The binder covers a mostly helical surface near the C-terminus of a DUF4913 domain-containing protein from Phytoactinopolyspora, where a strip of alanine, valine and leucine runs between charged side chains.

Target sequence: MLSVADRSRDLDDGPDPGPARPINWDRLSASEAEREWLVLNKWVDWLRSTYNLTDFVVPPYWHRHPALVWELSALHLYWLDAYSGCARDPLNWHREFADSRARLREWVASSGEMSSITWPGESGANTRHDADFVLFVADDVNRRRAAETARHDDGRNPR

Starting design, an 85-residue minibinder: MKSEKEVLKELAKKKNISESSYKGSPQIQLALLYYALALDEKYKNLFSDEDLENIKKTVESGEEDVIKSVKKEVLKKYLEKKKKQ

This is the structural model for those sequences.
Amino acid sequence: MLSVADRSRDLDDGPDPGPARPINWDRLSASEAEREWLVLNKWVDWLRSTYNLTDFVVPPYWHRHPALVWELSALHLYWLDAYSGCARDPLNWHREFADSRARLREWVASSGEMSSITWPGESGANTRHDADFVLFVADDVNRRRAAETARHDDGRNPR
Amino acid sequence: MKSEKEVLKELAKKKNISESSYKGSPQIQLALLYYALALDEKYKNLFSDEDLENIKKTVESGEEDVIKSVKKEVLKKYLEKKKKQ
């Protein structure tokens, strides 16, 4: 069992959507960003637990660091695709995952602050991680809504 | 009291926060309330922008007694607004 409880793209009654499309985090609507943050966070929790990733690969508060977000998001989408095709595709994903771990580790190491923070155990540190993620997503979604509203007010050119 | 529990459960479910995580954490509970206040149009004007920022800073402080006090006030107003619908 390799999935986070359920596959994130398991649709009830639609046709098979085909290969996952990349996420451009700079272009997501507020509604899309809200959904994608929750999906990615759930998968990253599964990834850390399943592969015993250390803080030096996926630190607490990874969501506040764009390079980590873009890499983990791409890795997640490739994972979804790898488990929908041929039997060899998961092994290909593991090869790319090894490269991703190396990149993540390098980026975390080059930022001393990230490498000094440990994942919460059973202490109050776990609570701060979850609370910070919720605050961060709220602010990010609100920022995107404000940008959408400004475009409507400016444009006589509603989207 | 029952309404408070159900509200927090609903808010946590929407954010995939487990009951074991939020139940003992006023900090997570206040963060969930902040999220609803910041983003849900029904509740958006319940607090001023300044008050919302202070709620956020209270969550970030980690000071449990202050968080509990602010959470109690925020949850009370949230429930009063919810009942008017």

The binder's third helix lies along target A131, V134, L135 and A138, with its first and fourth helices at the edges. All structures and binding outcomes here are predictions, with no experimental measurements behind them. Each trial mutates the incumbent, the best binder so far.

## Trial 1: E60Q

Binder E60, in the fourth helix, rests against target L135. E60Q yields a binder predicted to grip more firmly than the starting design, and it becomes the incumbent. Q60 keeps the same contact, so packing does not explain the gain; removing a negative charge near target D132 may help.

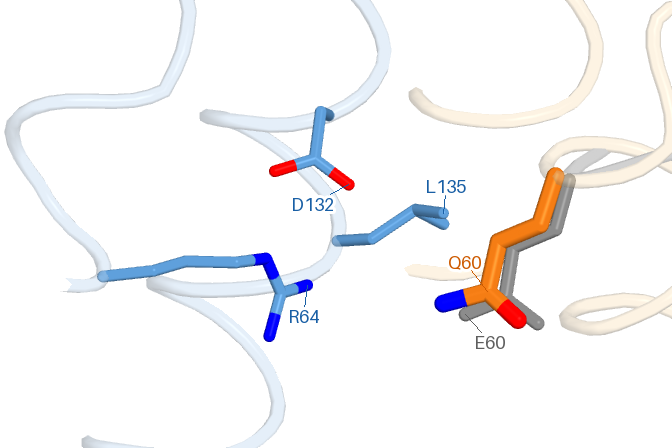
E60Q beside target R64, D132 and L135, with the old side chain gray, the new one orange and target residues blue. The close-ups each come from a single predicted structure, whose polar contacts are dashed; the text follows the consensus of the predictions, so the two can differ.

## Trial 2: L39F

Binder L39, in the third helix, touches target A138, V141, N142 and R145, with a backbone hydrogen bond to R145. Predicted binding after L39F is far weaker. F39 keeps only the packing against V141 and R145, suggesting that the rigid ring fits less well than leucine.

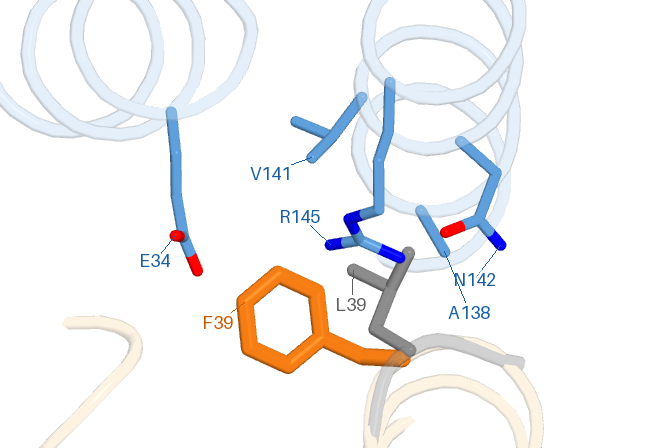
L39F with target A138, V141, N142 and R145.

## Trial 3: N16M

Binder N16, in a loop, grazes target L38. N16M leaves the design about as good a binder in the model and is not kept. Methionine settles against L38, but this peripheral contact seems to add little.

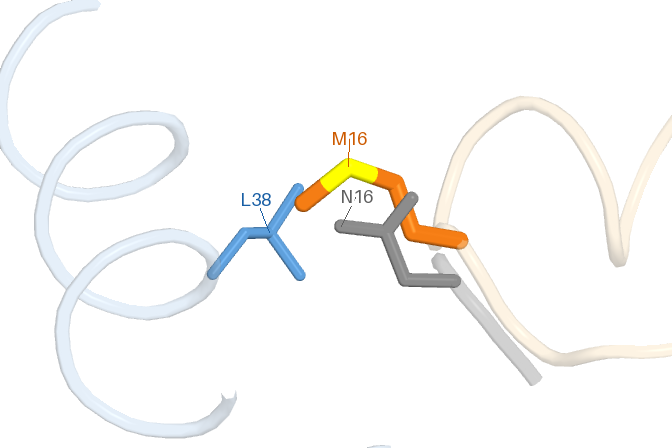
N16M beside target L38.

## Trial 4: I28E + L32I

In the third helix, binder I28 contacts target T127, D130 and A131, while binder L32 meets target V134. I28E + L32I yields a binder expected to grip less firmly than the incumbent. E28 retains T127 but brings its negative charge close to D130, and I32 hardly reaches V134. Repulsion, looser packing or both could be responsible.

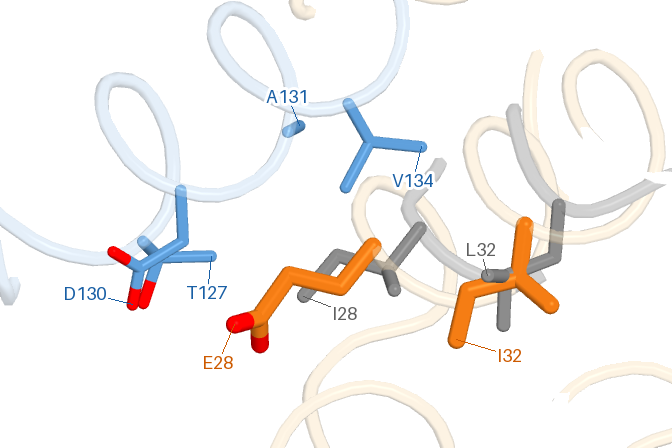
I28E + L32I with target T127, D130, A131 and V134.

## Trial 5: K15N + Q27V

Binder K15, in the first helix, forms a salt bridge with target E34, and binder Q27, in the third, lies against target A131. Computed binding after K15N + Q27V is stronger, and both mutations join E60Q in the incumbent. N15 contacts target V134, V27 brushes target S123, T127 and A131, and binder K14 takes over the salt bridge. Gaining a contact while preserving the charge pair may help, but neither mutation can be credited alone.

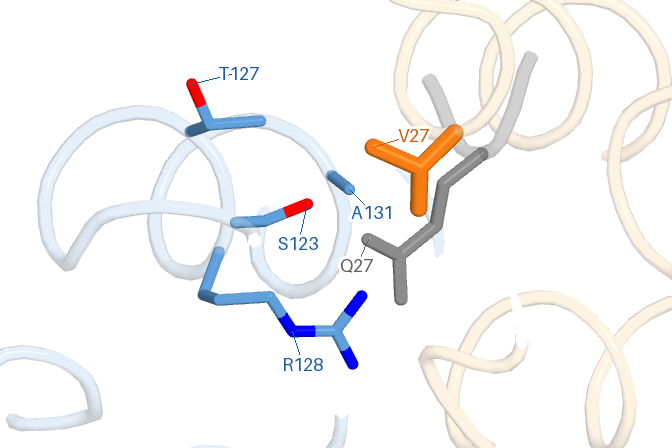
Q27V with target S123, T127, R128 and A131.

## Trial 6: G62H

Binder G62, in a loop, skims target P120, G121 and E122. G62H leaves the design a far weaker binder by prediction. No reliable bound structure emerges, so contacts cannot explain the loss; the loop may need glycine's small size or backbone freedom.

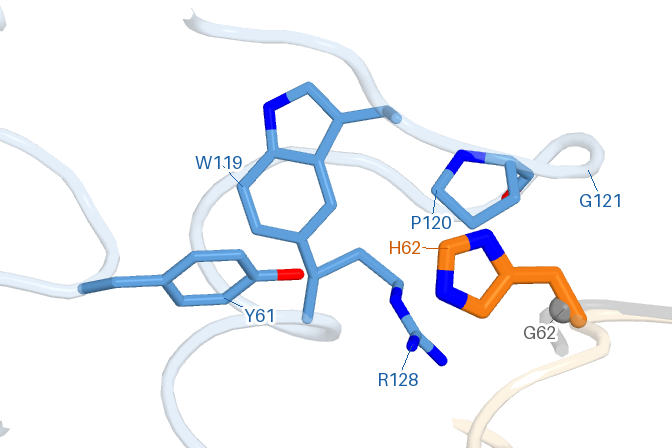
G62H laid onto the incumbent's pose, near target W119, P120 and G121.

## Trial 7: A31F + Y35V

In the third helix, binder A31 nestles among target A131, V134 and L135. Binder Y35 hydrogen-bonds to target E34 and covers target V134, V137 and A138. A31F + Y35V yields a binder predicted to grip far less firmly. Its placement is uncertain, though crowding at position 31 and lost reach at 35 are both plausible causes.

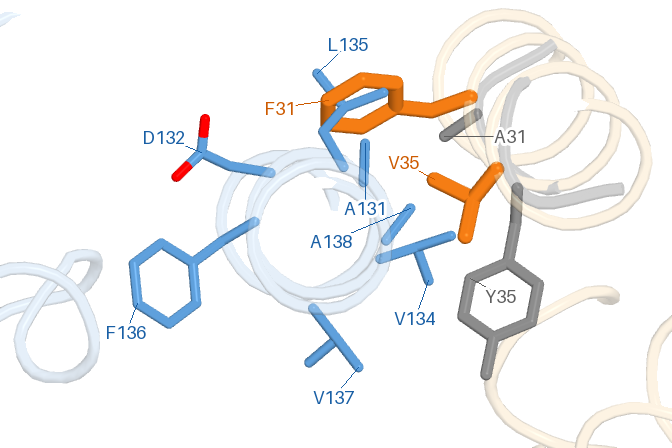
A31F + Y35V laid onto the incumbent's pose, with target A131, V134, L135, V137 and A138.

## Trial 8: I28A + A38F

Binder I28 leans on target T127 and D130, and binder A38, further along the same helix, has a backbone hydrogen bond to target N142. Modelled binding after I28A + A38F is much weaker. The binder cannot be placed with confidence, and the effects of shrinking one side chain and enlarging the other cannot be separated here.

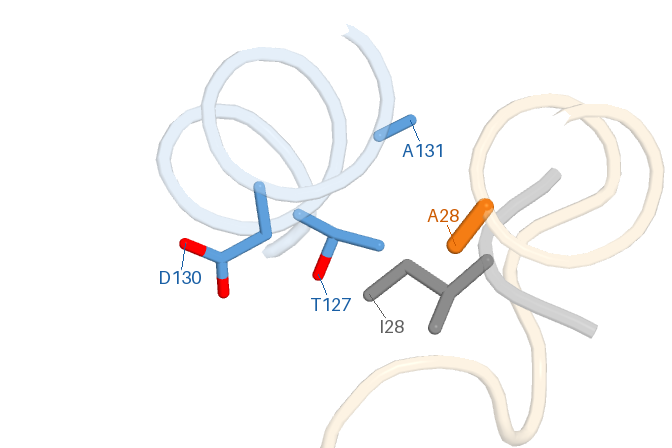
I28A, from I28A + A38F, with target T127, D130 and A131.

## Trial 9: I28A

This time binder I28, against target T127 and D130, changes alone. I28A leaves the design a far weaker binder in the model, so the previous loss need not depend on A38F. Alanine only grazes target T127 and A131, and binder K14, N15 and A31 lose contacts too. Isoleucine's bulk probably helps seat the wider interface.

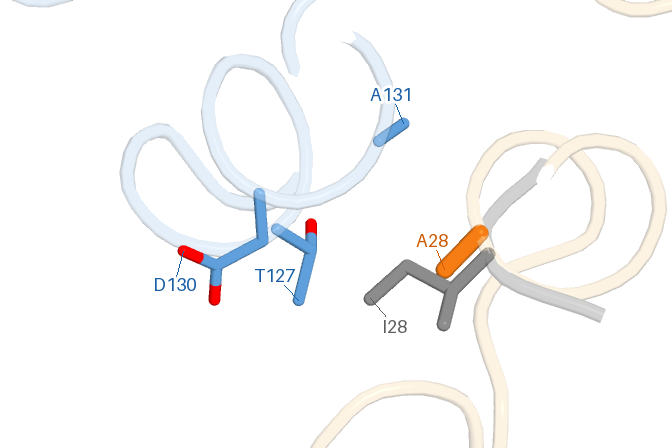
I28A alone, with target T127, D130 and A131.

## Trial 10: K14L + A31V

Binder K14, in the first helix, pairs with target E34, while binder A31 faces target A131, V134 and L135. K14L + A31V yields a binder expected to hold on far less firmly. L14 merely brushes target L38, V31 loses L135, and contacts rearrange along the third helix. Valine may be too bulky here, although the missing salt bridge could also contribute.

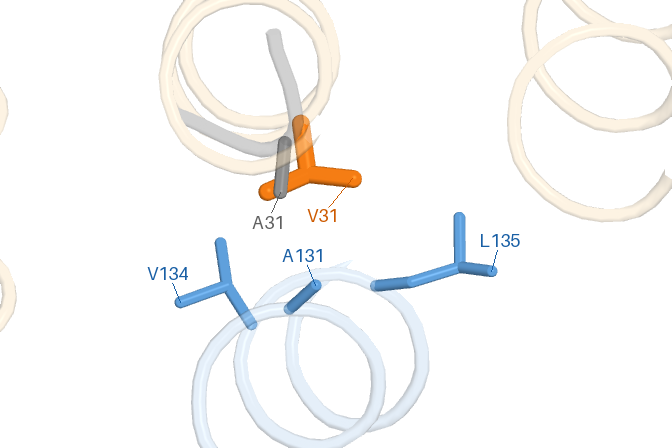
A31V with target A131, V134 and L135.

## Trial 11: Y35V + L39Q

Binder Y35 spans target E34, V134, V137 and A138, and binder L39 meets target A138, V141 and R145. Predicted binding after Y35V + L39Q is far weaker. The binder shifts, putting V35 against target A131 and L135 and leaving Q39 without a stable partner. A shorter side chain and a more polar one probably cover the nonpolar strip poorly.

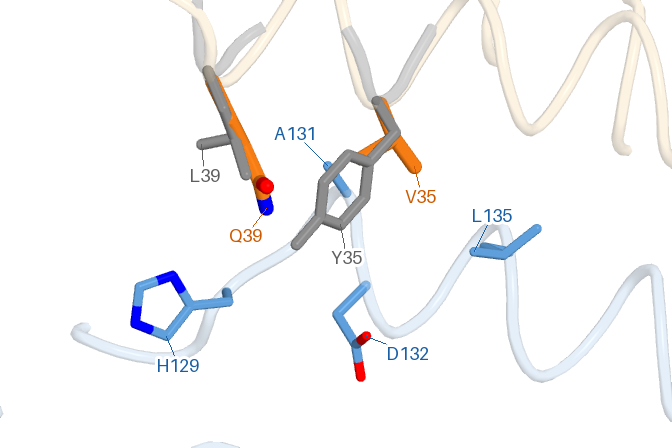
Y35V + L39Q with target A131 and L135, the old binder laid onto the new pose.

## Trial 12: V59A

Binder V59, in the fourth helix, touches target L135. V59A leaves the design a roughly equal binder by prediction and is not kept. Alanine still reaches L135, and binder V27 closes onto target A131. The salt bridge from binder K14 to target E34 disappears, hinting that it is dispensable.

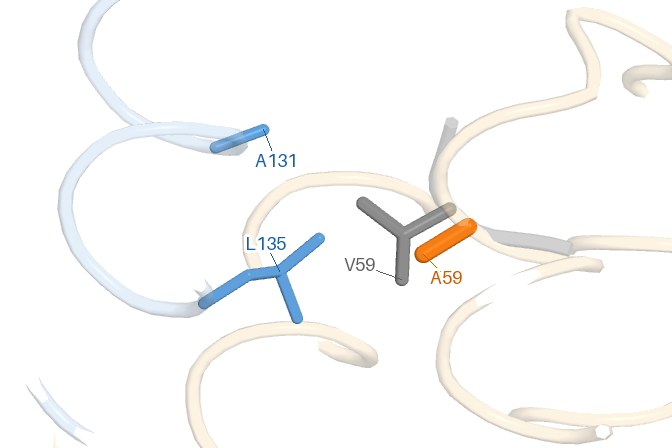
V59A with target A131 and L135.

## Trial 13: L32F + Q60R

Binder L32 and Q60 rest on target V134 and L135, respectively. L32F + Q60R yields a binder with a much weaker computed grip. F32 scarcely meets V134, while R60 leaves L135 and sits close to target R64. Poor ring fit and repulsion between the arginines are both possible causes.

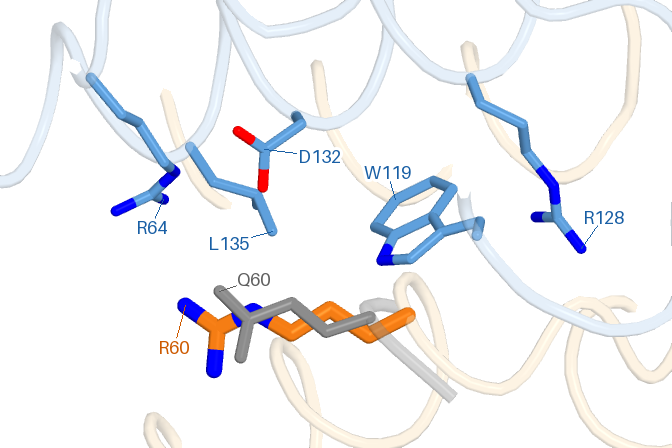
Q60R with target R64, D132 and L135.

## Trial 14: N15Y

Binder N15 contacts target V134. Binding after N15Y is predicted to be weaker. Tyrosine lies against target L38 instead, and binder Y34 loses its packing against target D139. As with N16M, reaching L38 seems to offer little.

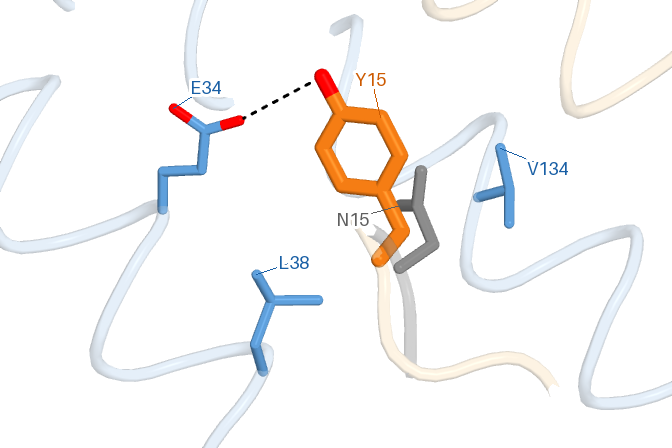
N15Y with target E34, L38 and V134.

## Trial 15: S61A

Binder S61, in the fourth helix, lightly touches target P120. S61A leaves the design a much weaker binder in the model. A61 has no lasting contact, the binder shifts, and the backbone hydrogen bonds to target N142 and R145 vanish. So light a contact hardly explains this; the serine hydroxyl may support the binder's own structure.

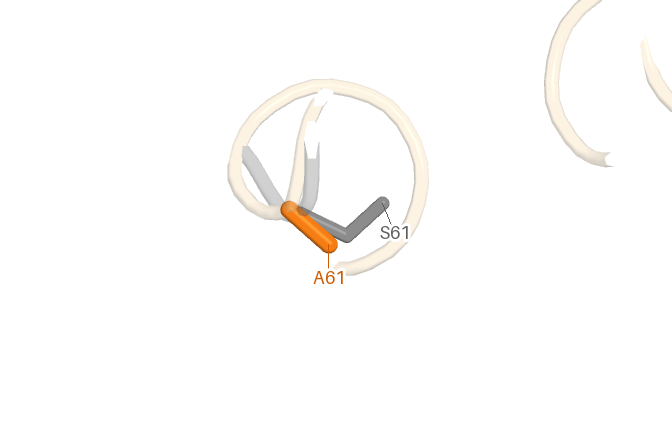
S61A, the old binder laid onto the new pose, with no target residue close enough to draw.

## Trial 16: L32I + L39E

Binder L32 sits on target V134, and binder L39 engages target A138, V141 and R145. L32I + L39E yields a binder predicted to grip far less firmly. The pose moves, and neither new residue holds a steady contact. Glutamate may be ill suited to this nonpolar patch despite nearby R145, and isoleucine's different branching may also cost packing.

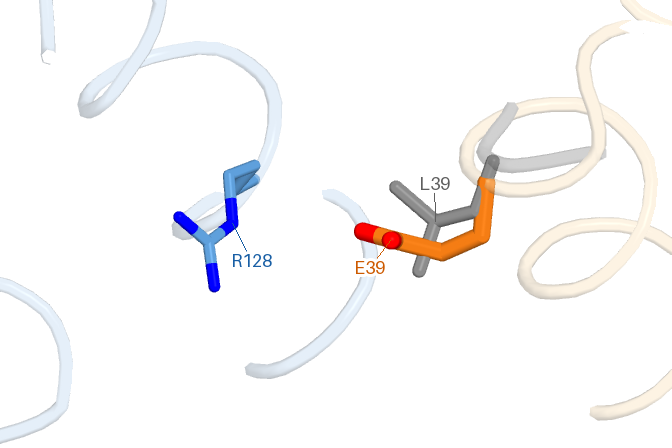
L39E with target R128, the old binder laid onto the new pose.

## Trial 17: Y35L

Binder Y35 hydrogen-bonds to target E34 and lies across target V134, V137 and A138. Computed binding after Y35L is far weaker. Leucine keeps V134 and A138 but loses V137 and the hydrogen bond, while binder K14 and N15 lose their contacts. Hydrophobicity alone seems insufficient without tyrosine's reach and hydroxyl.

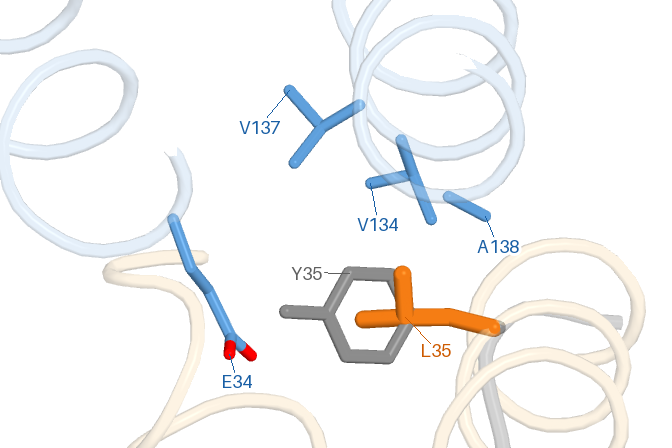
Y35L with target E34, V134, V137 and A138.

## The final design

The best design comes from trial 5, carries K15N + Q27V + E60Q, and is predicted to bind far better than the start.

Final sequence: MKSEKEVLKELAKKNNISESSYKGSPVIQLALLYYALALDEKYKNLFSDEDLENIKKTVQSGEEDVIKSVKKEVLKKYLEKKKKQ

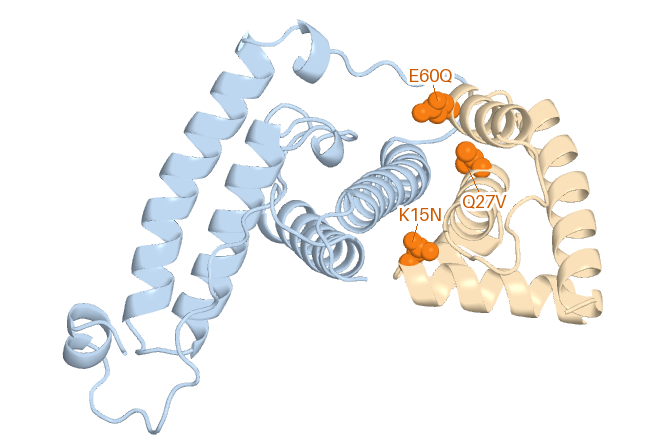
The final complex, with the target pale blue, the binder pale orange and the side chains changed by K15N + Q27V + E60Q as orange spheres.

## What this target wants

The predictions favor a helix fitted closely to the target's nonpolar strip. Single mutations give the clearest support to a bulky nonpolar isoleucine at binder position 28, a tyrosine at 35 that reaches target E34, and leucine rather than phenylalanine at 39. Alanine at binder position 31 and leucine at 32 also look preferable, though that evidence comes only from paired mutations.

At the edges, the predictions favor neutral glutamine at binder position 60, N15 together with V27, and keeping S61 and G62 beside the target loop. The binder tolerates methionine at 16 and alanine at 59 without predicted gain. The models argue against shortening binder I28 or Y35 and, more tentatively, against enlarging A31 or placing like charges beside target D130 and R64.